# Designing a two-helix minibinder against the Bilateria VAC14 homolog

The surface in question is a largely greasy groove between helices near the start of the target chain. One wall carries the target's Ile3, Val6, Leu10 and Phe14; the other carries Ile28, Ala32, Ile35 and Ala36. Polar groups sit around this core, including Glu13, His21 and Lys24, and some backbone is open to hydrogen bonding. The target is the protein VAC14 homolog from Bilateria, possibly a single domain of it. VAC14 is known as a scaffold for the enzymes that control the lipid PI(3,5)P2.

Target sequence: MQIKHVIQTLSQEFALSQHPHSRKGGLIGLAACSIALGKDSGLYLKELIEPVLTCFNDADSRLRYYACEALYNIVKVARGAVLPHFNVLFDGLSKLAADPDPNVKSGSELLDRLLKVFVLGLRLYF

The binder is a 64-residue minibinder that lays two helices on this surface. In its first helix, Phe10, Ala13, Val16, Ile17 and Ile20 met the greasy residues, Lys9 paired with the target's Glu13, and Asn24 hydrogen-bonded to the backbone of Ala36 and Leu37. In its second, Phe32, Leu35, Leu36 and Ala39 covered the Ile28 to Ala36 side, while Ser42 hydrogen-bonded to the backbone of His21 and Gly25.

Starting design: NDDEKLFKKFLEAIKVIKKIAKKNGKKDKELFVKLLTKAFESAKKGFKLKNREEFVKEFLKAFE

The predicted pose of the binder on its target:
């Protein structure tokens, strides 16, 4: 089974499922897929991040949190390869930063710091 | 149909992910196993499975 097919399955049949437990499983699965790919994850970033970003709009705050956590892992692995996706990632982050759930907000702060390191070159700031 | 067929796809996806991770020399085994176990358990709850124990056994084999 090719990795592209795996990502498509986890995305379309799980992360975007109407069943909350399937959505959680898919989100975690996509993060695990990114971790397994390592530096090769950059080749599949669009497919990895799109379903996760869709889940940022989930009515269930727990699913929004799992989506934030999944995206954190995907960005951490991909590092600077996220640059072409900055606009969609930042738009998603802005939504989570305004989220009424404190766990989602807290997760968004961690994601914000990570994204700034890779996109804005903030590591020179350290 | 349907739930079991779909869940088999999930299990095959996990097997592919594990194989790729091993090929790429991922040393963070504990975190990776924890993530895949969480993904499996969550997906399992999302489906009505008659042969639940069989799928659990097959999942555990994927980590050996």
């Amino acid at each position: 089974m090719q990795i592209k097919h795996v990502i498509q399955t986890l995305s379309q049949e799980f992360a975007l499922s109407q069943h909350p437990h399937s959505r959680k499983g898919g989100l975690i699965g996509l993060a695990a897929c990114s971790i397994a790919l390592g530096k090769d994850s950059g080749l599949y970033l669009k497919e990895l991040i799109e379903p996760v970003l869709t889940c940022f709009n989930d009515a269930d705050s727990r699913l929004r949190y799992y989506a934030c956590e999944a995206l954190y892992n995907i960005v951490k692995v991909a590092r600077g390869a996220v640059l072409p996706h900055f606009n969609v990632l930042f738009d998603g982050l802005s939504k989570l930063a305004a989220d009424p759930d404190p766990n989602v907000k807290s997760g968004s702060e961690l994601l914000d710091r990570l994204l700034k390191v890779f996109v804005l070159g903030l590591r020179l700031y350290f | 149909n349907d739930d079991e067929k779909l869940f088999k796809k999930f299990l095959e996806a996990i097997k592919v992910i594990k194989k790729i991770a091993k090929k790429n020399g991922k040393k963070d085994k504990e975190l990776f196993v924890k993530l895949l176990t969480k993904a499996f358990e969550s997906a399992k709850k999302g489906f009505k499975l008659k042969n639940r124990e069989e799928f659990v056994k097959e999942f555990l084999k994927a980590f050996e």

Structures and binding effects in this account are all computed; none has been measured.

## 1. Leu6Phe + Phe10Ile + Leu36Lys

This trio was predicted to be strongly deleterious, so the starting design remained the running best. Leu6 had rested on the target's Glu13 and Phe14, Phe10 on Leu10, Phe14 and Gly25, and Leu36 on Ala32. With the edits, the model could no longer place the binder reliably. A likely contributor is Leu36Lys, which put a charge against a greasy alanine, but the trial cannot divide the blame among the three.

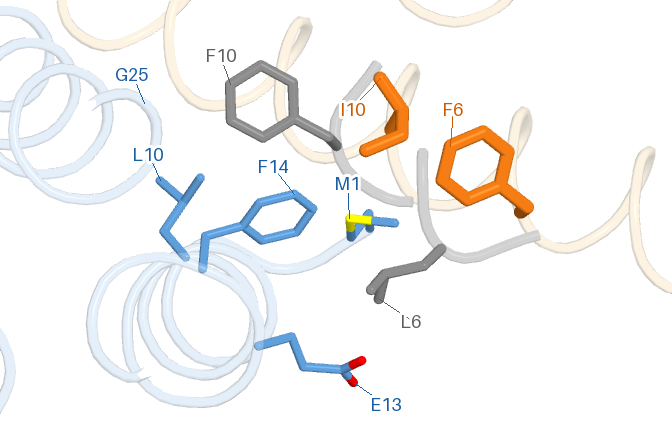
Close-up of Phe10Ile and Leu6Phe laid onto the earlier pose, old side chains gray, new ones orange, and the target's Met1, Leu10, Glu13, Phe14 and Gly25 blue. The close-ups each come from a single predicted structure, whose polar contacts are dashed; the discussion ignores those that don't recur across predictions.

## 2. Ala13Asp

This single edit was expected to hurt binding badly, and the running best stood. Ala13, in the middle of helix 1, had been tucked against the target's Val6 and Leu10. Once it was aspartate, no dependable pose was found. The probable reason is that a negative charge is poorly suited to a spot facing two aliphatic side chains.

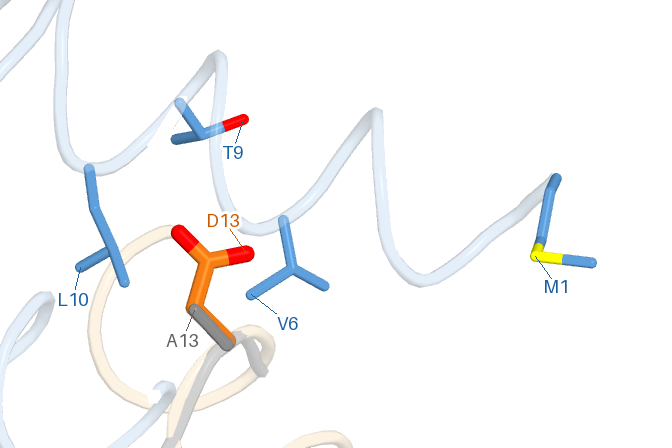
Close-up of Ala13Asp with the target's Met1, Val6, Thr9 and Leu10.

## 3. Phe10Glu + Ala13Glu + Ser42Asp

The model made this variant far less likely to bind, and it was set aside. Phe10 and Ala13 had both faced greasy target residues, and Ser42 had hydrogen-bonded to the backbone of His21 and Gly25 while touching Lys24. The binder again lost its reliable placement. Two new acids facing the target's Leu10, Phe14 and Val6 may well explain much of this; the share owed to Ser42Asp is unknown, even with Lys24 close by.

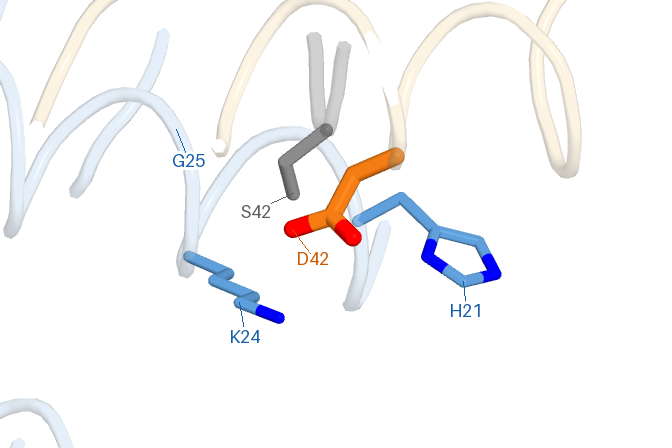
Close-up of Ser42Asp laid onto the earlier pose, with the target's His21, Lys24 and Gly25.

## 4. Val16Thr

This edit was predicted to be beneficial, by a clear margin, and the variant became the running best. Val16, on helix 1, had touched the target's Met1 and Val6; Thr16 kept only Val6. Elsewhere, Leu36 lost its contact with Ala32. The contacts therefore shrank while the prediction improved, and they do not explain the gain. Threonine is close to valine in size but more polar, which may suit a position near the end of the target chain.

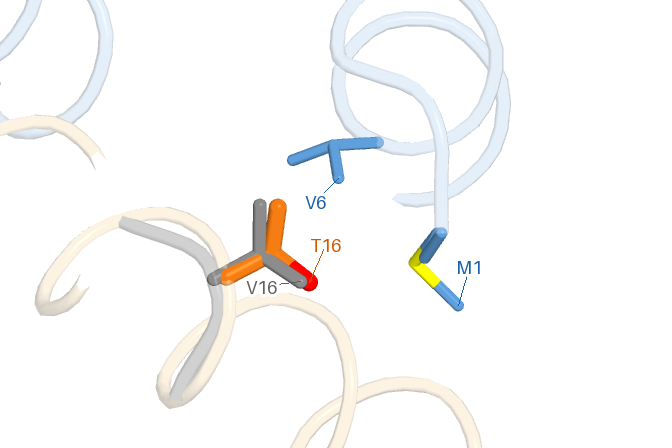
Close-up of Val16Thr with the target's Met1 and Val6.

## 5. Glu12Tyr + Ala39Val

Together these edits made a much poorer predicted binder, and the Thr16 design was kept. Glu12 had only grazed the target's Met1, whereas Ala39, on helix 2, sat against Ile28. The variant had no trustworthy pose. One possibility is that valine was too bulky for a position where alanine had fitted closely, but the new tyrosine could equally be at fault.

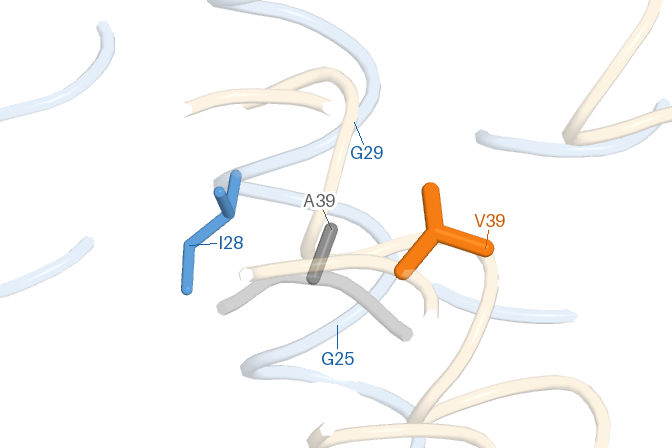
Close-up of Ala39Val laid onto the earlier pose, with the target's Gly25, Ile28 and Gly29.

## 6. Ala39Ser

This edit was predicted to be highly advantageous, and the variant became the running best. Ser39 kept alanine's contact with Ile28 and added hydrogen bonds from its side chain to the backbone of the target's Gly25 and Gly29. Leu31 also gained Ile35, while Phe10, Ala13 and Ile17 each gave up one contact, with Gly25, Leu10 and Ala32 respectively. The new hydrogen bonds are the likeliest source of the gain: serine is hardly larger than alanine, yet it can pair with exposed backbone.

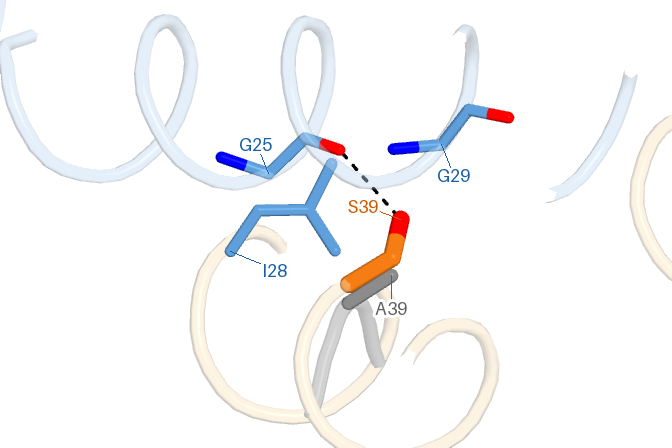
Close-up of Ala39Ser with the target's Gly25, Ile28 and Gly29.

## 7. Ser39Gly

The model judged this variant a far poorer binder, so Ser39 stayed. Glycine has no side chain to offer the backbone of Gly25 and Gly29, and both hydrogen bonds disappeared, leaving only faint contact with Gly25 and Ile28. Phe10 and Ala13 recovered their contacts with Gly25 and Leu10, and Lys26 gained Ile35, but Leu31 lost that residue. The missing hydrogen bonds probably mattered most, and glycine also tends to loosen a helix.

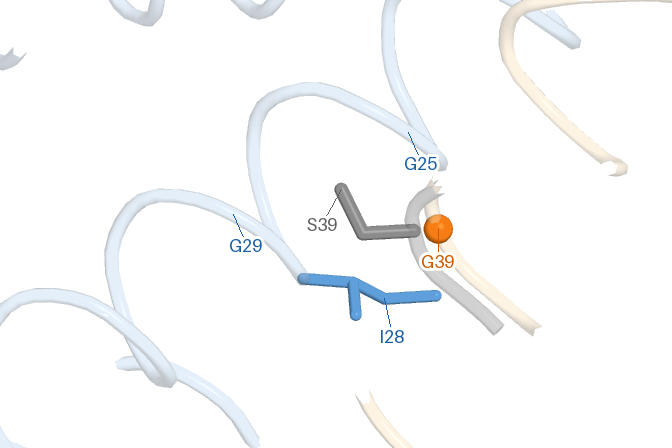
Close-up of Ser39Gly with the target's Gly25, Ile28 and Gly29.

## 8. Phe7Ile + Thr16Ile

This pair was expected to hurt binding severely, and the running best was unchanged. Phe7 had no steady target contact before or after the edit. Ile16 touched both Met1 and Val6, where Thr16 had reached only Val6, while Ala13 lost its own hold on Val6. More greasy contact at position 16 thus did not bring a better prediction. The bulkier isoleucine may have displaced Ala13, although Phe7Ile could also have done harm, perhaps within the binder itself.

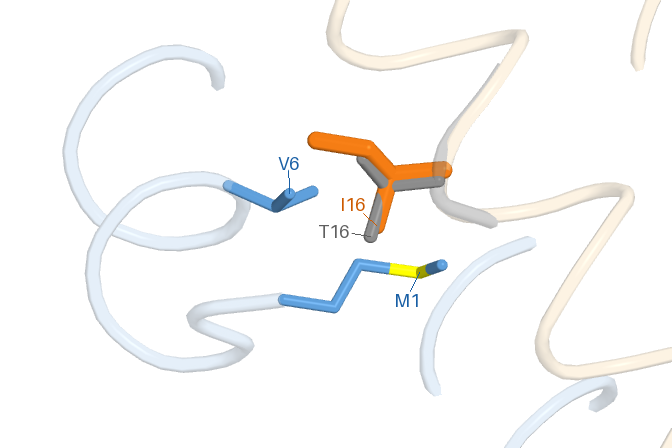
Close-up of Thr16Ile with the target's Met1 and Val6.

## 9. Ala43Ser

This edit was predicted to be damaging, though less drastically than several before it, and alanine was retained. Position 43 lies on helix 2, facing the target's Phe14, and serine kept that contact. Nothing else in the interface changed noticeably, so the contacts do not account for the loss.

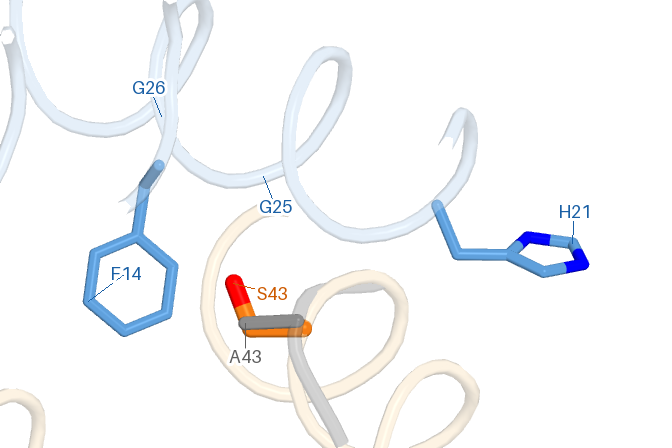
Close-up of Ala43Ser with the target's Phe14, His21, Gly25 and Gly26.

## 10. Leu6Ile + Glu12Ser

By the model, this double variant was much less likely to bind, and it was not carried forward. Leu6 had touched the target's Glu13 and Phe14; Ile6 held only Phe14. Glu12 had been resting on Met1, and Ser12 no longer reached it. Leu31 also lost Ile35 on the other helix. Reduced contact at the edge of helix 1 is a plausible cause, but the two edits were not tested apart.

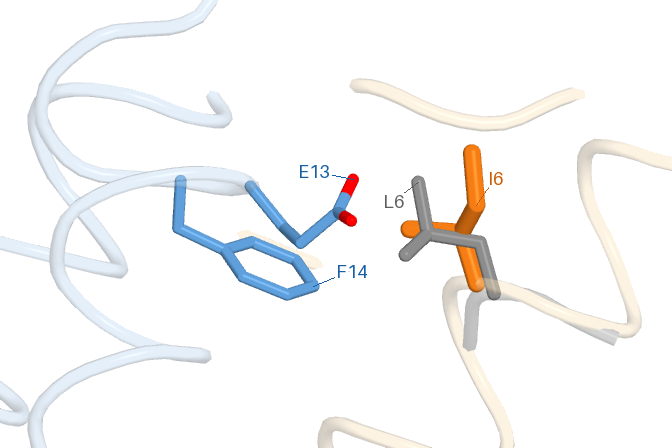
Close-up of Leu6Ile with the target's Glu13 and Phe14.

## 11. Ala21Trp + Ala43Asn

This pair was predicted to be neutral, so the running best stayed in place. Trp21 still touched the target's Ala36 and Asn43 still touched Phe14, despite the larger side chains. Leu35 gained Ala31, while Ser39 gained a contact with Gly25 but lost its hydrogen bond to Gly29. Those shifts may have roughly cancelled. Since the edits came together, one could be masking the other.

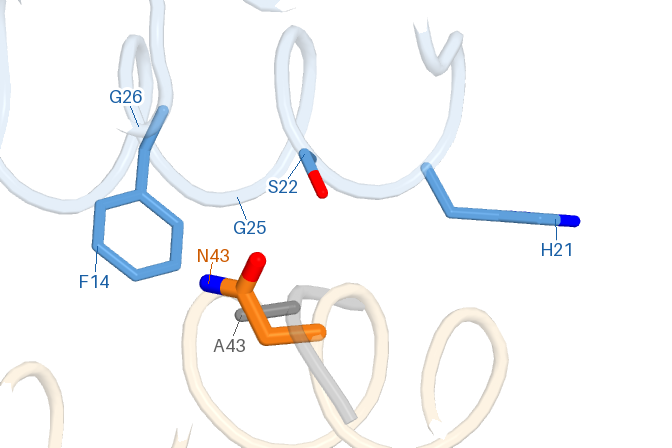
Close-up of Ala43Asn with the target's Phe14, His21, Ser22, Gly25 and Gly26.

## 12. Phe32Leu

The model saw essentially no difference here, and Phe32 was kept. This residue, near the start of helix 2, had covered the target's Ala32, Ile35 and Ala36; leucine held the first two and gave up Ala36. Ala13 gained Leu10 and Leu35 gained Ala32, while Lys9 lost its salt bridge with Glu13. Leucine is smaller than phenylalanine but also greasy, which probably explains why it was tolerated.

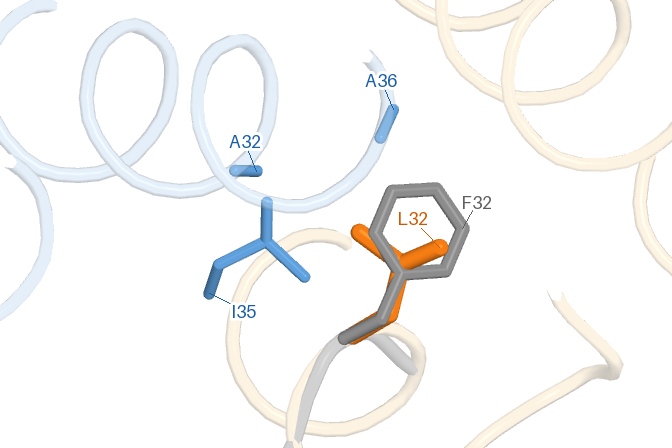
Close-up of Phe32Leu with the target's Ala32, Ile35 and Ala36.

## 13. Lys8Arg + Glu30Pro

This pair was a better predicted binder, by a plain margin, and became the running best. Neither position had a steady target contact before or after, so the interface offers no explanation. Lys8Arg preserved the positive charge. Glu30 lies near the start of helix 2, where proline is often accommodated, so the benefit may have come from a steadier binder fold, but that is only a guess.

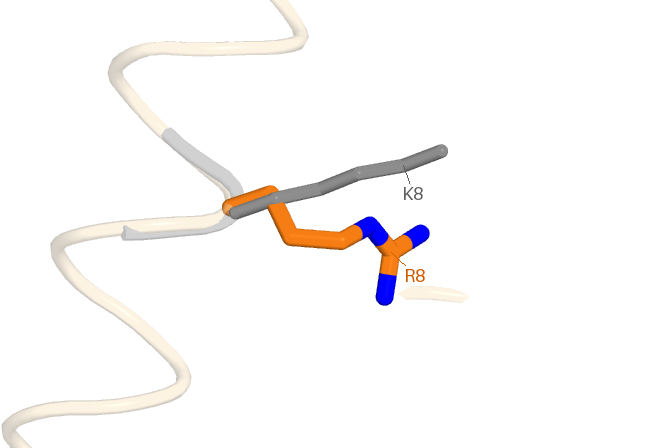
Close-up of Lys8Arg, with no target residue near enough to be drawn.

## 14. Phe7Met + Lys9Ile + Ala43Val

These three edits together were predicted to be helpful, again by a plain margin, and the variant became the running best. Val43 kept Phe14 and added Gly25, consistent with a larger greasy side chain filling more of that spot. Against this, Ile9 lost the salt bridge with Glu13 and most of the contact with Thr9, and Leu6 let go of both Glu13 and Phe14. Met7, like Phe7, made no steady contact. Val43 is the only edited residue that gained contact, but the trial does not prove it was responsible.

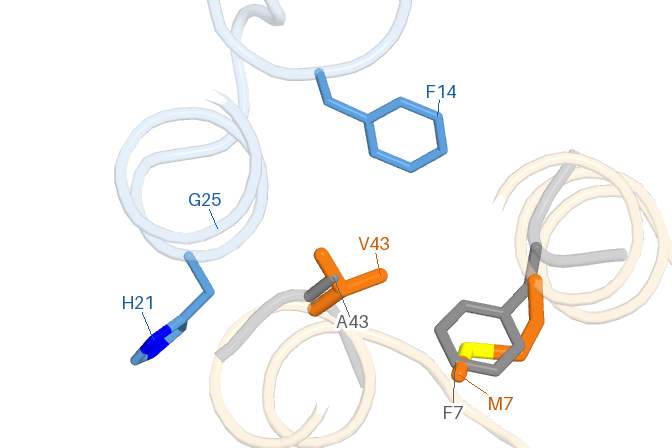
Close-up of Ala43Val and Phe7Met with the target's Phe14, His21 and Gly25.

## 15. Lys45Gly

This edit was predicted to be severely deleterious, and Lys45 remained. The lysine, far along helix 2, had lain against the target's His21. With glycine there, the binder had no settled position on the target. Losing the whole side chain removed that contact, and glycine's flexibility may also have weakened the helix.

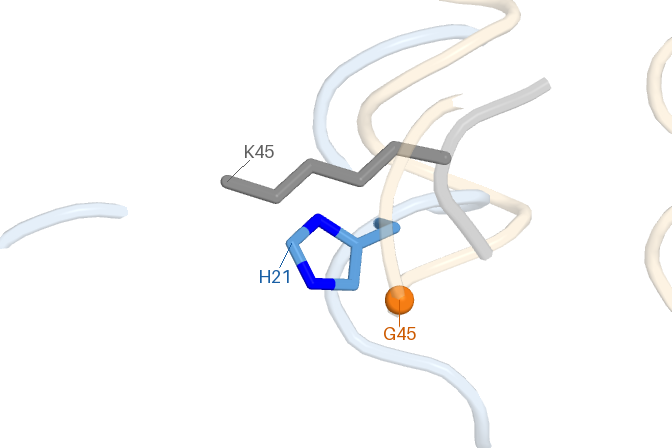
Close-up of Lys45Gly laid onto the earlier pose, with the target's His21.

## 16. Phe10Val

The model expected this single edit to hurt greatly, and Phe10 was retained. The phenylalanine had covered the target's Leu10 and Phe14, and its replacement left no reliable pose. Valine is greasy too, so the likely problem is its smaller size and lack of an aromatic ring.

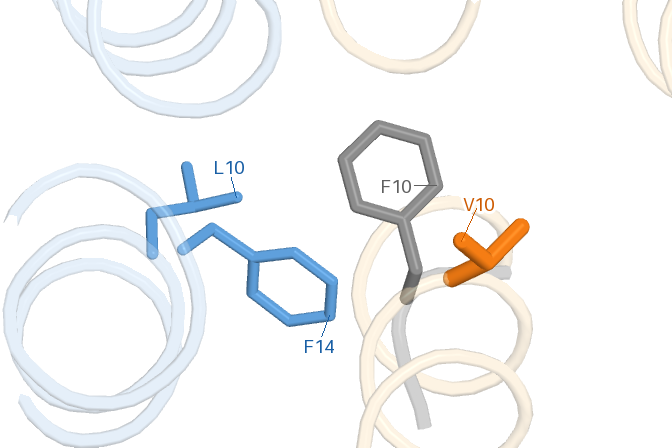
Close-up of Phe10Val laid onto the earlier pose, with the target's Leu10 and Phe14.

## 17. Lys19Glu

This charge reversal was predicted to be neutral, and the running best did not change. Position 19 is on helix 1 but had no steady target contact with either residue, which fits the lack of effect.

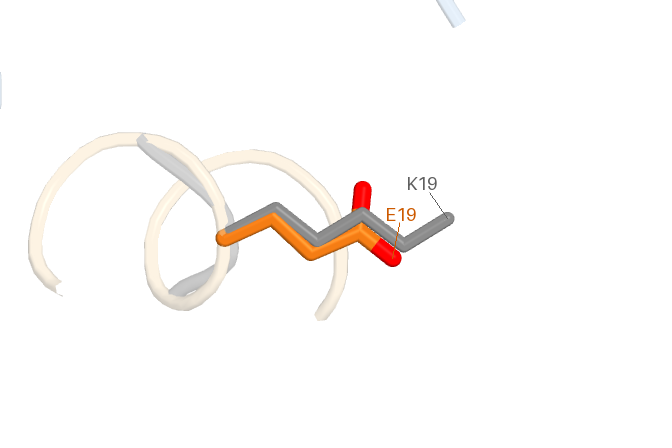
Close-up of Lys19Glu, with no target residue near enough to be drawn.

## 18. Asp28Lys

This edit made a far poorer predicted binder and was not adopted. Asp28 sits in the loop joining the helices, and neither it nor Lys28 steadily touched the target. The contacts leave the drop unexplained; a disturbed loop is one possibility.

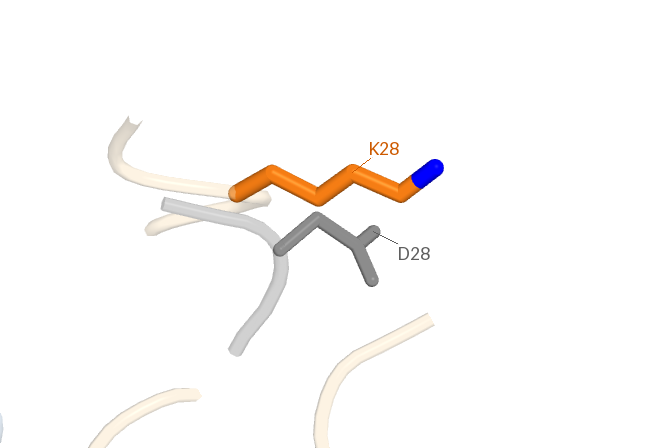
Close-up of Asp28Lys, with no target residue near enough to be drawn.

## The overall best

The best design was the one from trial 14, predicted to be a much better binder than the start. It carries Phe7Met, Lys8Arg, Lys9Ile, Val16Thr, Glu30Pro, Ala39Ser and Ala43Val.

Final design: NDDEKLMRIFLEAIKTIKKIAKKNGKKDKPLFVKLLTKSFESVKKGFKLKNREEFVKEFLKAFE

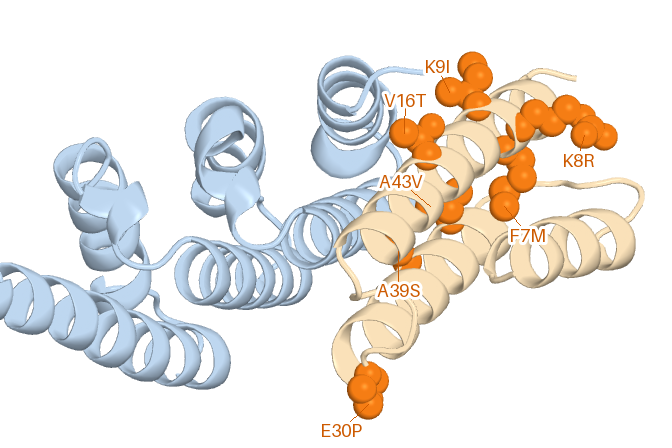
The whole final complex, target pale blue and binder pale orange, with side chains that differ from the start as orange spheres.

## What this target wants from a binder

The predictions favor a greasy helix 1 with a large aromatic at position 10, against the target's Leu10 and Phe14; valine alone was not enough. Position 13 calls for something small and uncharged beside Val6, since aspartate alone was very costly. At 16, threonine was preferred to valine, and isoleucine fared badly in a pair.

On helix 2, position 39 is the clearest lesson: serine, small and able to hydrogen-bond to the backbone of Gly25 and Gly29, outdid both alanine and glycine. Position 32 accepts phenylalanine or leucine over Ala32 and Ile35. Position 45 should keep its lysine near His21 rather than glycine. At 43, valine looks promising beside Phe14 and Gly25, though it was tested only in company, while serine alone was unfavorable.

The salt bridge to Glu13 seems dispensable, as two variants lost it without a predicted penalty. What to avoid is acid facing the greasy core, glycine within helix 2 at the contact positions tried, and the assumption that residues away from the target are free to change: Lys19Glu was neutral, but Asp28Lys was predicted to be very harmful.